Shaping a minibinder against an RWD domain protein

A binder for this site must cover greasy leucine, methionine and phenylalanine side chains while accommodating the charged and polar groups among them, which are costly to bury without a partner. The site, mostly helical with an adjoining loop, belongs to an RWD domain-containing protein from the ananassae subgroup of fruit flies. All structures and changes in binding described here are computed predictions, with nothing measured in the laboratory.

Target sequence: MNHETVQKSDAKMRSSELRTLEILGYPVRIVQSEPRFKVEVIVKSSNFDQVGSPDPRVGCTLLFTCPDQYPQAPPTVRIVKKRNFPDFLDLLMLTEFGRLKGSGRGRQQIVRMVTKARALVEQMARQMKKELRLFQDAEELDVL

Starting binder: MDRIARALFGAPAEDDLESLAEDLDKMDESSLEEFFNIMARSYLRFSILESKGGGSEEEYEEVMEEFERDLERFLRRIRR

This is the structural model for those sequences.
């Protein structure tokens, strides 16, 4: 497969991957097409848009920068626009992304990273709900 | 230990974050999940005390003691 044909196939796979993310419900925004393809994907806990929900909202935006050889080479990823998103979660999420890069050559790596990020974001939201409940229970005992 | 506590409760130095990243990279998935739960619980307990206008010295000490106990037990298990 010559160089030009490989580049066209890679661009088509990239566009197909972004369409998959949109079908799965993730907001996707192309930030830049040249010199390097950059795309933002918004990742939010499931309660983020529920009006009146008392549950804590956790979220971020993943900024992917694709090398010319994507998906044969992994994207770089930055975590931006964080909400209720401590530094340890940043480190953990980037560690998980590094593991996915090692196994993802030639495949939809952005979709896999977004899916993992969603799982971690939901887990953080669940932990926040749990700790707020425990705190509220302790306050009720003090009142008595 | 101090580096992890600074990352959780203070302004972590870049070297502290790099050391943690190296340790995390060596863990299996179940260990990463346990690490996440330890960090998340302690971070959230601290954050709740701050959101109420600050906790008592005893309340902060309790959070730190539990964190240090859980983290030390976890690190001892995964490193040996």
């Amino acid at each position: 497969m010559n160089h030009e044909t490989v580049q066209k196939s890679d661009a088509k796979m990239r566009s197909s991957e972004l369409r998959t993310l949109e079908i799965l419900g993730y907001p996707v925004r192309i930030v830049q097409s040249e010199p390097r393809f950059k795309v933002e994907v918004i990742v939010k806990s499931s309660n983020f848009d529920q009006v009146g929900s008392p549950d804590p909202r956790v979220g971020c935006t993943l900024l992917f920068t694709c090398p010319d050889q994507y998906p044969q080479a992994p994207p770089t990823v930055r975590i931006v626009k964080k909400r209720n998103f401590p530094d340890f979660l940043d480190l953990l999420m980037l560690t998980e992304f590094g593991r996915l890069k090692g196994s993802g050559r030639g495949r939809q790596q952005i979709v896999r990273m977004v899916t993992k990020a969603r799982a971690l974001v939901e887990q953080m939201a669940r932990q926040m709900k749990k700790e707020l409940r425990l705190f509220q229970d302790a306050e009720e005992l003090d009142v008595l | 230990m101090d580096r992890i506590a600074r990352a959780l409760f203070g302004a972590p130095a870049e070297d502290d974050l790099e050391s943690l990243a190296e340790d995390l990279d060596k863990m299996d998935e179940s260990s990463l999940e346990e690490f996440f739960n330890i960090m998340a619980r302690s971070y959230l307990r601290f954050s709740i005390l701050e959101s109420k206008g600050g906790g008592s010295e005893e309340e902060y000490e309790e959070v730190m003691e539990e964190f240090e106990r859980d983290l030390e037990r976890f690190l001892r298990r995964i490193r040996r």

Below, residues numbered up to 80 belong to the binder unless labelled otherwise, and higher numbers belong to the target. Initially, the binder's second helix rests L20 and L24 against L91, while its third helix lays F36, M39, A40 and Y43 around F88 and extends to F135. Each candidate is built on the best design so far, called the reference, and compared with it.

Candidate 1 substitutes K to R at position 52, and the prediction is essentially unchanged. Either side chain lies against F135 from the third helix, so the two long, positive residues appear interchangeable here. The reference keeps K52.

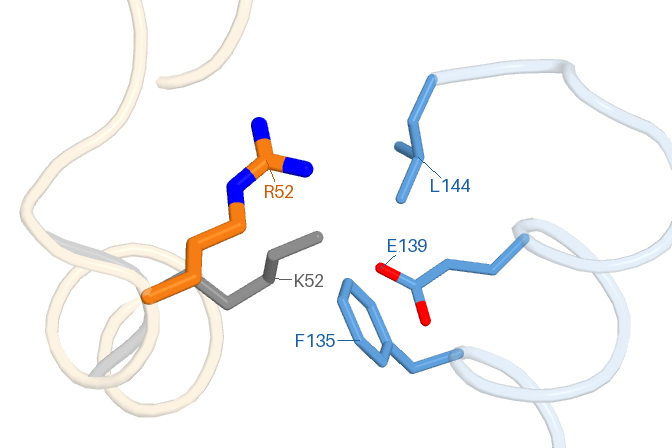
K to R at position 52 near target F135, with the old side chain gray, the new one orange and target residues blue. Dashes in these pictures mark polar contacts in a single prediction; a bond that most other predictions lack is treated as absent in the text.

Candidate 2 combines D to E at position 28 with E to L at position 33, and comes out level. Loop residue 28 still only grazes R99, and L33 merely brushes E96 and L120, probably burying too little surface to matter. Neither substitution is kept.

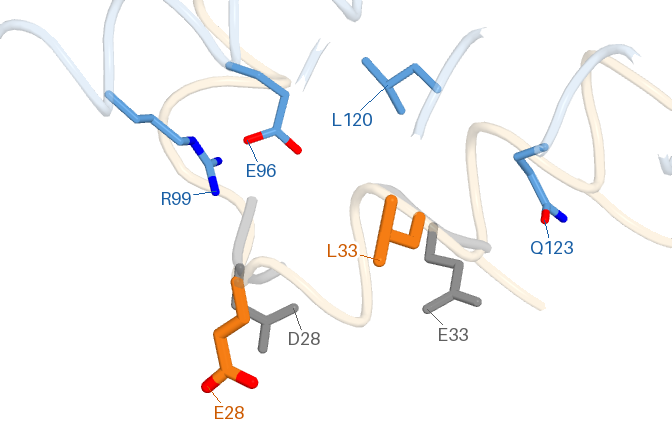
E to L at position 33 and D to E at position 28, with target E96, R99, L120 and Q123.

Candidate 3 carries L to M at position 20 and I to L at position 48, and the modelled interface improves greatly. Where L20 meets L91, the flexible methionine reaches F88, L91, L92 and T95. L48 keeps the contact with F135 but gives up E131 and L132. The binder shifts, bringing P12 onto L91 and L17 onto L94 while losing backbone hydrogen bonds to R99. Better coverage of the leucine patch is a plausible cause, although neither substitution is tested alone. This becomes the reference.

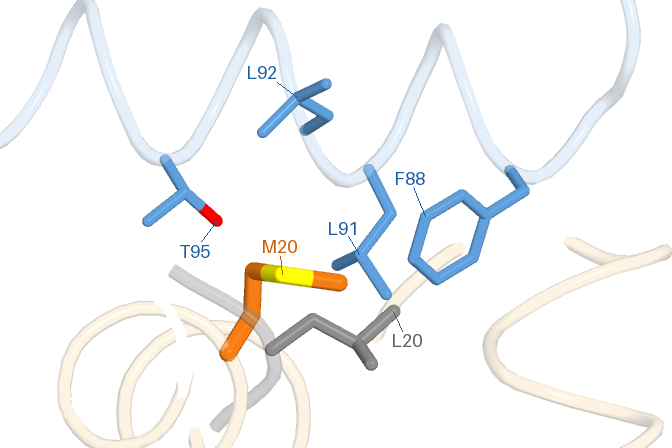
L to M at position 20 with target F88, L91, L92 and T95, the old binder overlaid on the new pose.

Candidate 4 makes L to Q at position 17, M to Y at position 39 and A to E at position 40, and is strongly disfavored by the calculation. In the reference, L17 covers L91 and L94, M39 meets F88 and M124, and A40 fits against Q127 and M128. No reliable placement emerges for the candidate, so crowding and buried polarity are only possible explanations.

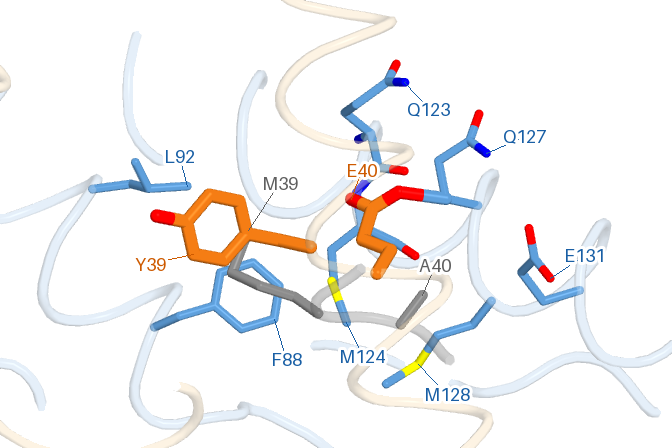
A to E at position 40 and M to Y at position 39, with target F88, M124, Q127 and M128.

Candidate 5, with E to R at position 33 and L to Y at position 48, comes out far behind in the prediction. E33 is peripheral and L48 leans on F135, but neither replacement holds a steady contact. The binder moves, and P12 and L17 lose their respective contacts with L91 and L94. Tyrosine may fit poorly, though the arginine could also be responsible.

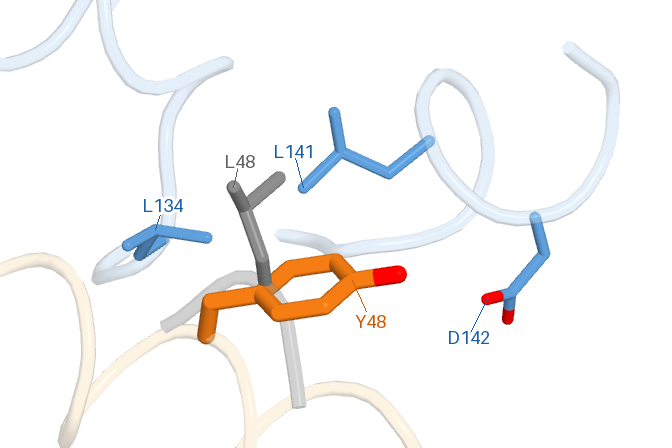
L to Y at position 48 with target L134, L141 and D142, the old binder overlaid on the new pose.

Candidate 6 brings A to G at position 7, A to S at position 21 and N to F at position 37, which together are computed to be favorable. G7 loses a faint contact with D87. Whereas A21 only skims T95, S21 hydrogen bonds to R99 through both backbone and side chain, and L24 now also rests on R99. F37 trades a hydrogen bond to E131 for packing against Q127 and E131. Anchoring the arginine or covering more surface could explain the gain. All three substitutions enter the reference.

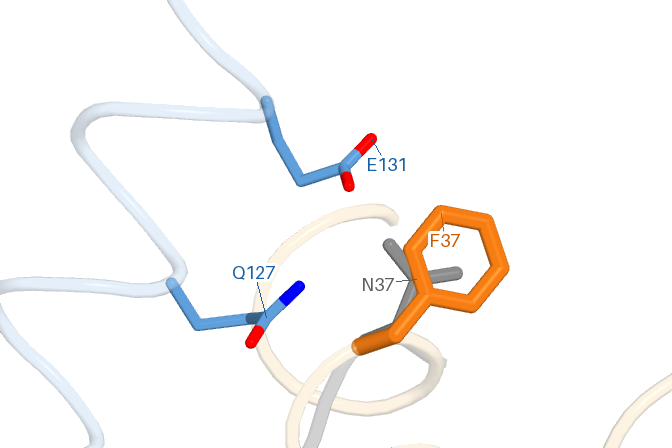
N to F at position 37, with target Q127 and E131.

Candidate 7 has D to E at position 16, L to I at position 24 and M to R at position 39, and the modelled interface deteriorates sharply. D16 is marginal, but L24 nestles among L92, T95, E96 and R99, and M39 among P86, F88, L89 and M124. The new complex is too uncertain to interpret, though placing a charge in that nonpolar cluster is likely to be costly.

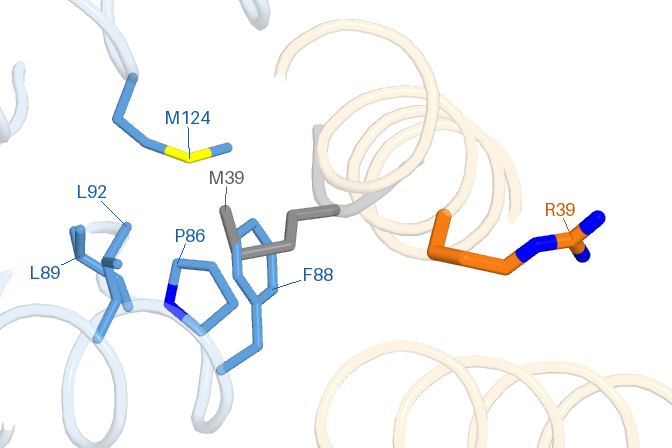
M to R at position 39, with target P86, F88, L89 and M124.

Candidate 8 pairs L to F at position 8 with F to K at position 9, and the calculation shows no clear preference. Both original loop residues sit at the fringe, near D87. F8 adds packing against F88 and L91, K9 finds no lasting partner, and M39 loses L89. These changes may offset one another, and the reference stands.

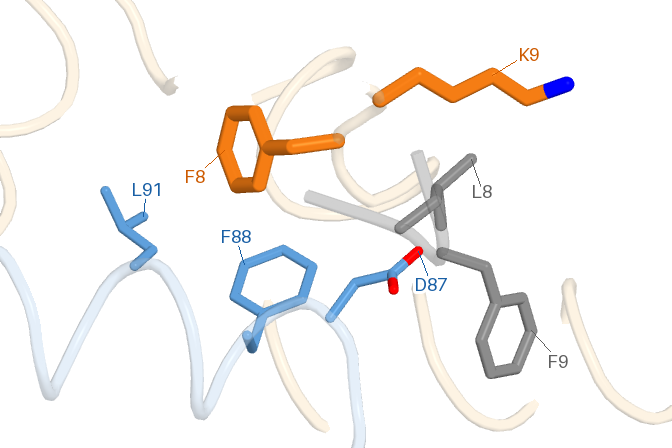
L to F at position 8 and F to K at position 9 with target D87, F88 and L91, the old binder overlaid on the new pose.

Candidate 9 introduces L to H at position 8 and F to S at position 36, a combination expected to hurt badly. L8 hardly engages the target, whereas the F36 ring contacts L89, L92, Q123, M124 and Q127. A small, polar serine would presumably leave a hollow there, but there is no dependable model of the complex to confirm it.

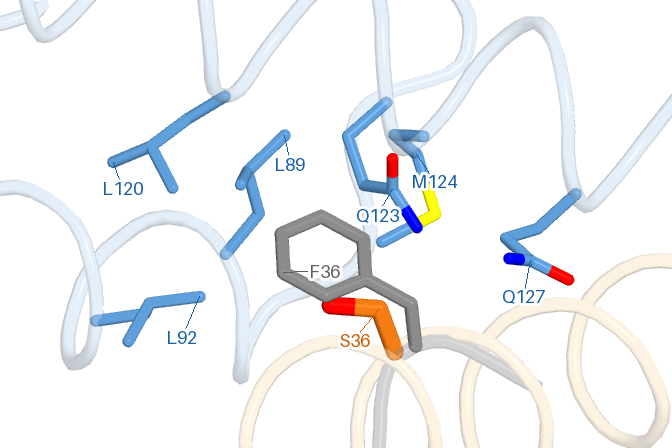
F to S at position 36, with target L89, L92, Q123, M124 and Q127.

Candidate 10 changes L to V at position 8, P to A at position 12 and M to V at position 20, and falls behind in the prediction. V8 and A12 have no stable contacts, so the proline's packing against L91 is gone. V20 retains L91 and T95 but loses F88. The smaller side chains seem to cover this patch less well.

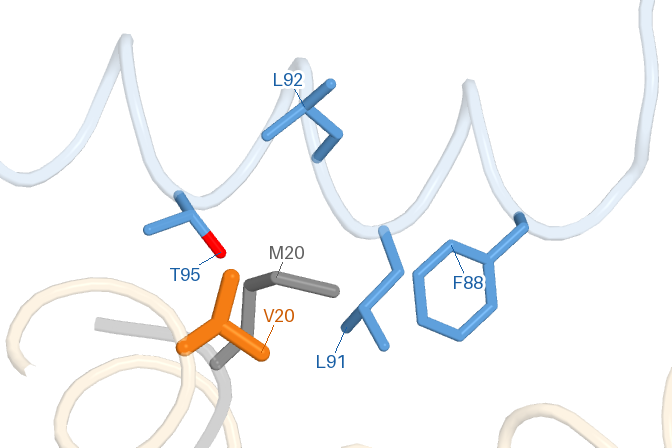
M to V at position 20, with target F88, L91, L92 and T95.

Candidate 11 contains D to V at position 16, S to E at position 21 and F to W at position 67, and is computed to be highly unfavorable. V16 loses a glancing contact with L91, E21 lacks the serine's hydrogen bonds to R99, and W67 in the fourth helix no longer reaches F88. The binder shifts, pulling M20 off F88 and L91. Although glutamate could in principle pair with R99, E21 forms no such salt bridge.

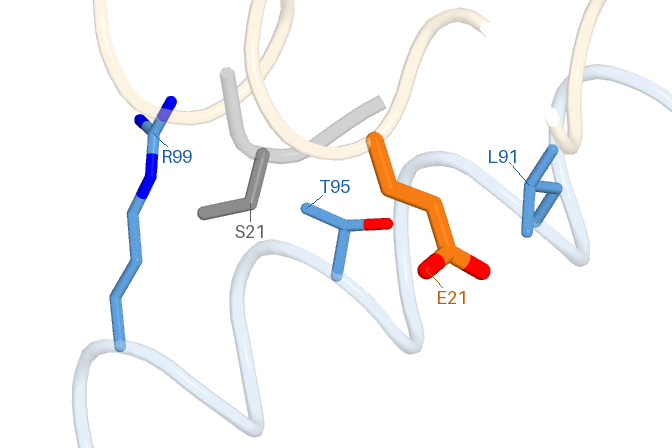
S to E at position 21, with target L91, T95 and R99.

Candidate 12 makes F to K at position 9, S to L at position 21 and F to L at position 37, and the calculation disfavors it heavily. L21 lies against L92 instead of bonding to R99, and L37 keeps Q127 but loses E131. In the displaced binder, K9 and G10 gain backbone hydrogen bonds to D87 and F88, while M20 again leaves F88 and L91. Together with candidate 11, this suggests that S21 helps position the second helix.

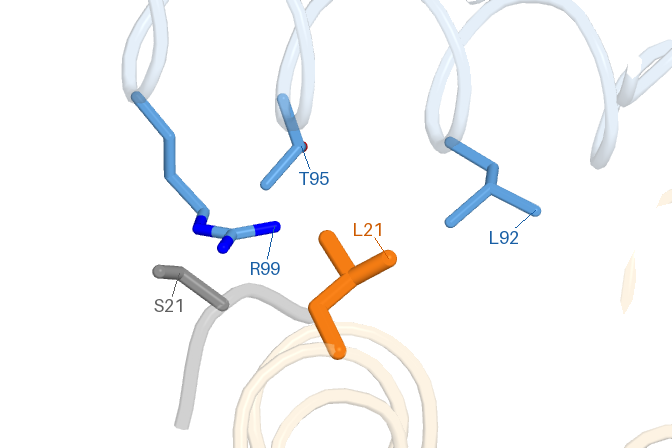
S to L at position 21, with target L92, T95 and R99.

Candidate 13 substitutes F to N at position 37 and roughly ties with the reference in the prediction. Packing against Q127 and E131 gives way to the earlier hydrogen bond with E131. The gain in candidate 6 therefore probably owes more to its other substitutions, with the contacts pointing to S21. F37 stays.

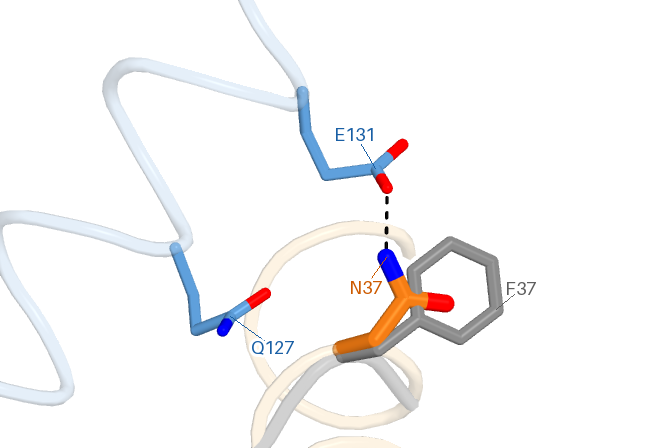
F to N at position 37, with target Q127 and E131.

Candidate 14 combines F to Q at position 35, L to M at position 44 and L to A at position 71, and the modelled interface deteriorates severely. F35 touches F88 and L92, and L71 touches F88, but both replacements disengage. M44 keeps M128 and E131 while losing L132. The binder adopts a different placement, perhaps because nonpolar support around F88 is removed.

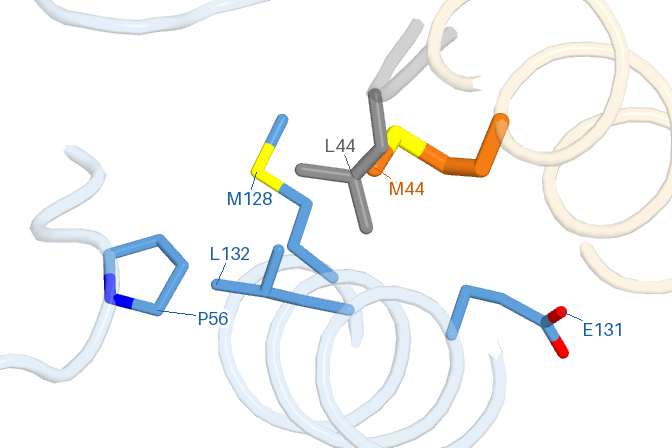
L to M at position 44, with target M128, E131 and L132.

Candidate 15 substitutes L to N at position 44 and comes out ahead in the prediction. Leucine simply rests against M128, E131 and L132. Asparagine, similar in size, keeps L132 and hydrogen bonds to E131 and the backbone of M128. Nearby, R45 gains a salt bridge with E131 and F37 reaches K130 and L134, although M39 loses P86 and L89. An amide appears to suit this partly polar spot, and N44 joins the reference.

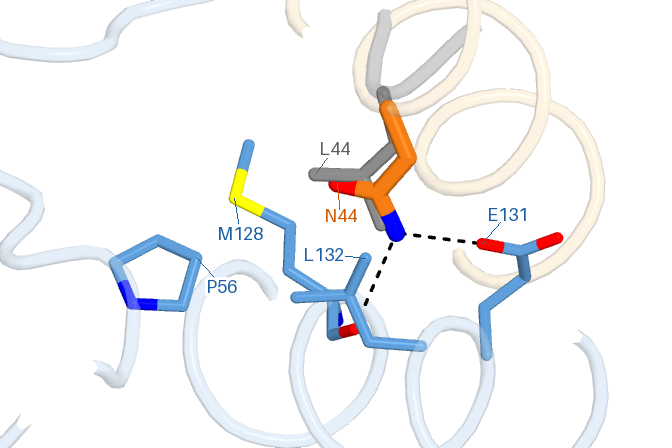
L to N at position 44, with target M128, E131 and L132.

Candidate 16 substitutes E to Q at position 29 and is disfavored by the calculation. E29, in the third helix, has no steady target contact, and Q29 only brushes Q123. Elsewhere, S21 loses its backbone hydrogen bond to R99, but the local contacts do not explain the result. E29 is retained.

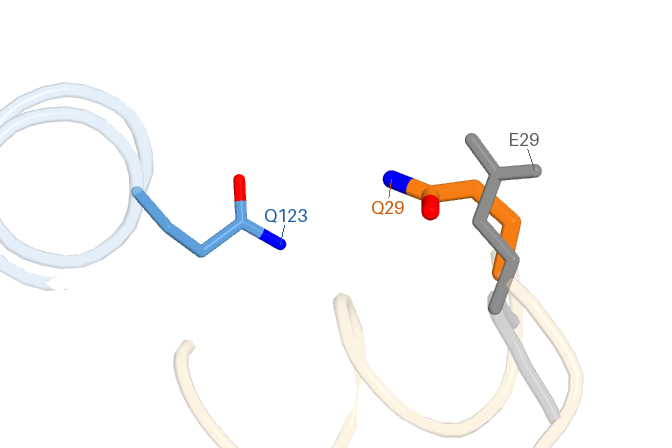
E to Q at position 29, with target Q123.

The best design overall is candidate 15, which is far ahead of the start in the prediction and has a confidently modelled interface. It carries G7, M20, S21, F37, N44 and L48.

Final binder: MDRIARGLFGAPAEDDLESMSEDLDKMDESSLEEFFFIMARSYNRFSLLESKGGGSEEEYEEVMEEFERDLERFLRRIRR

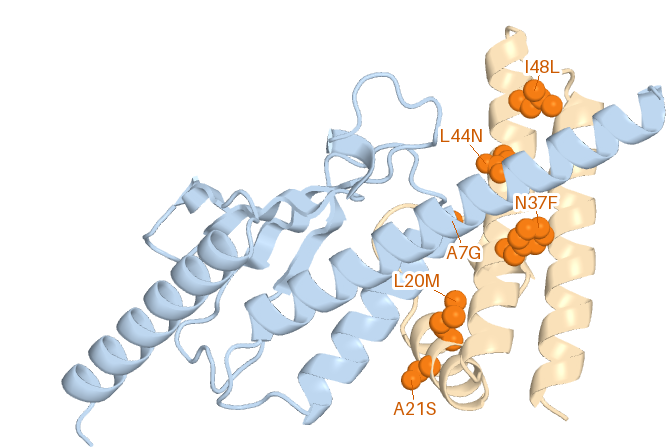
The whole final complex, with the target pale blue, the binder pale orange and side chains that differ from the start as orange spheres.

The predictions favor a binder with a nonpolar center and well-placed polar partners at its edges. P12, L17, M20 and L24 cover the target's L91, L92, L94 and T95, with a long, flexible side chain apparently useful at position 20. On the third helix, aromatic F35 and F36, nonpolar M39 and small A40 fill the center, Y43 meets P86 and M128, and L48 reaches F135. At the edges, S21 and D25 engage R99, while N44 and R45 engage E131. The amide at position 44 is the only gain shown by a lone substitution. Position 37 accepts phenylalanine or asparagine, and position 52 lysine or arginine.

The calculations argue against replacing E29 with glutamine. On the less direct evidence of combined substitutions, they also disfavor charge at positions 39 and 40, polar replacements for F35 and F36, smaller residues at 12 and 20, and bulkier ones at 21 and 48.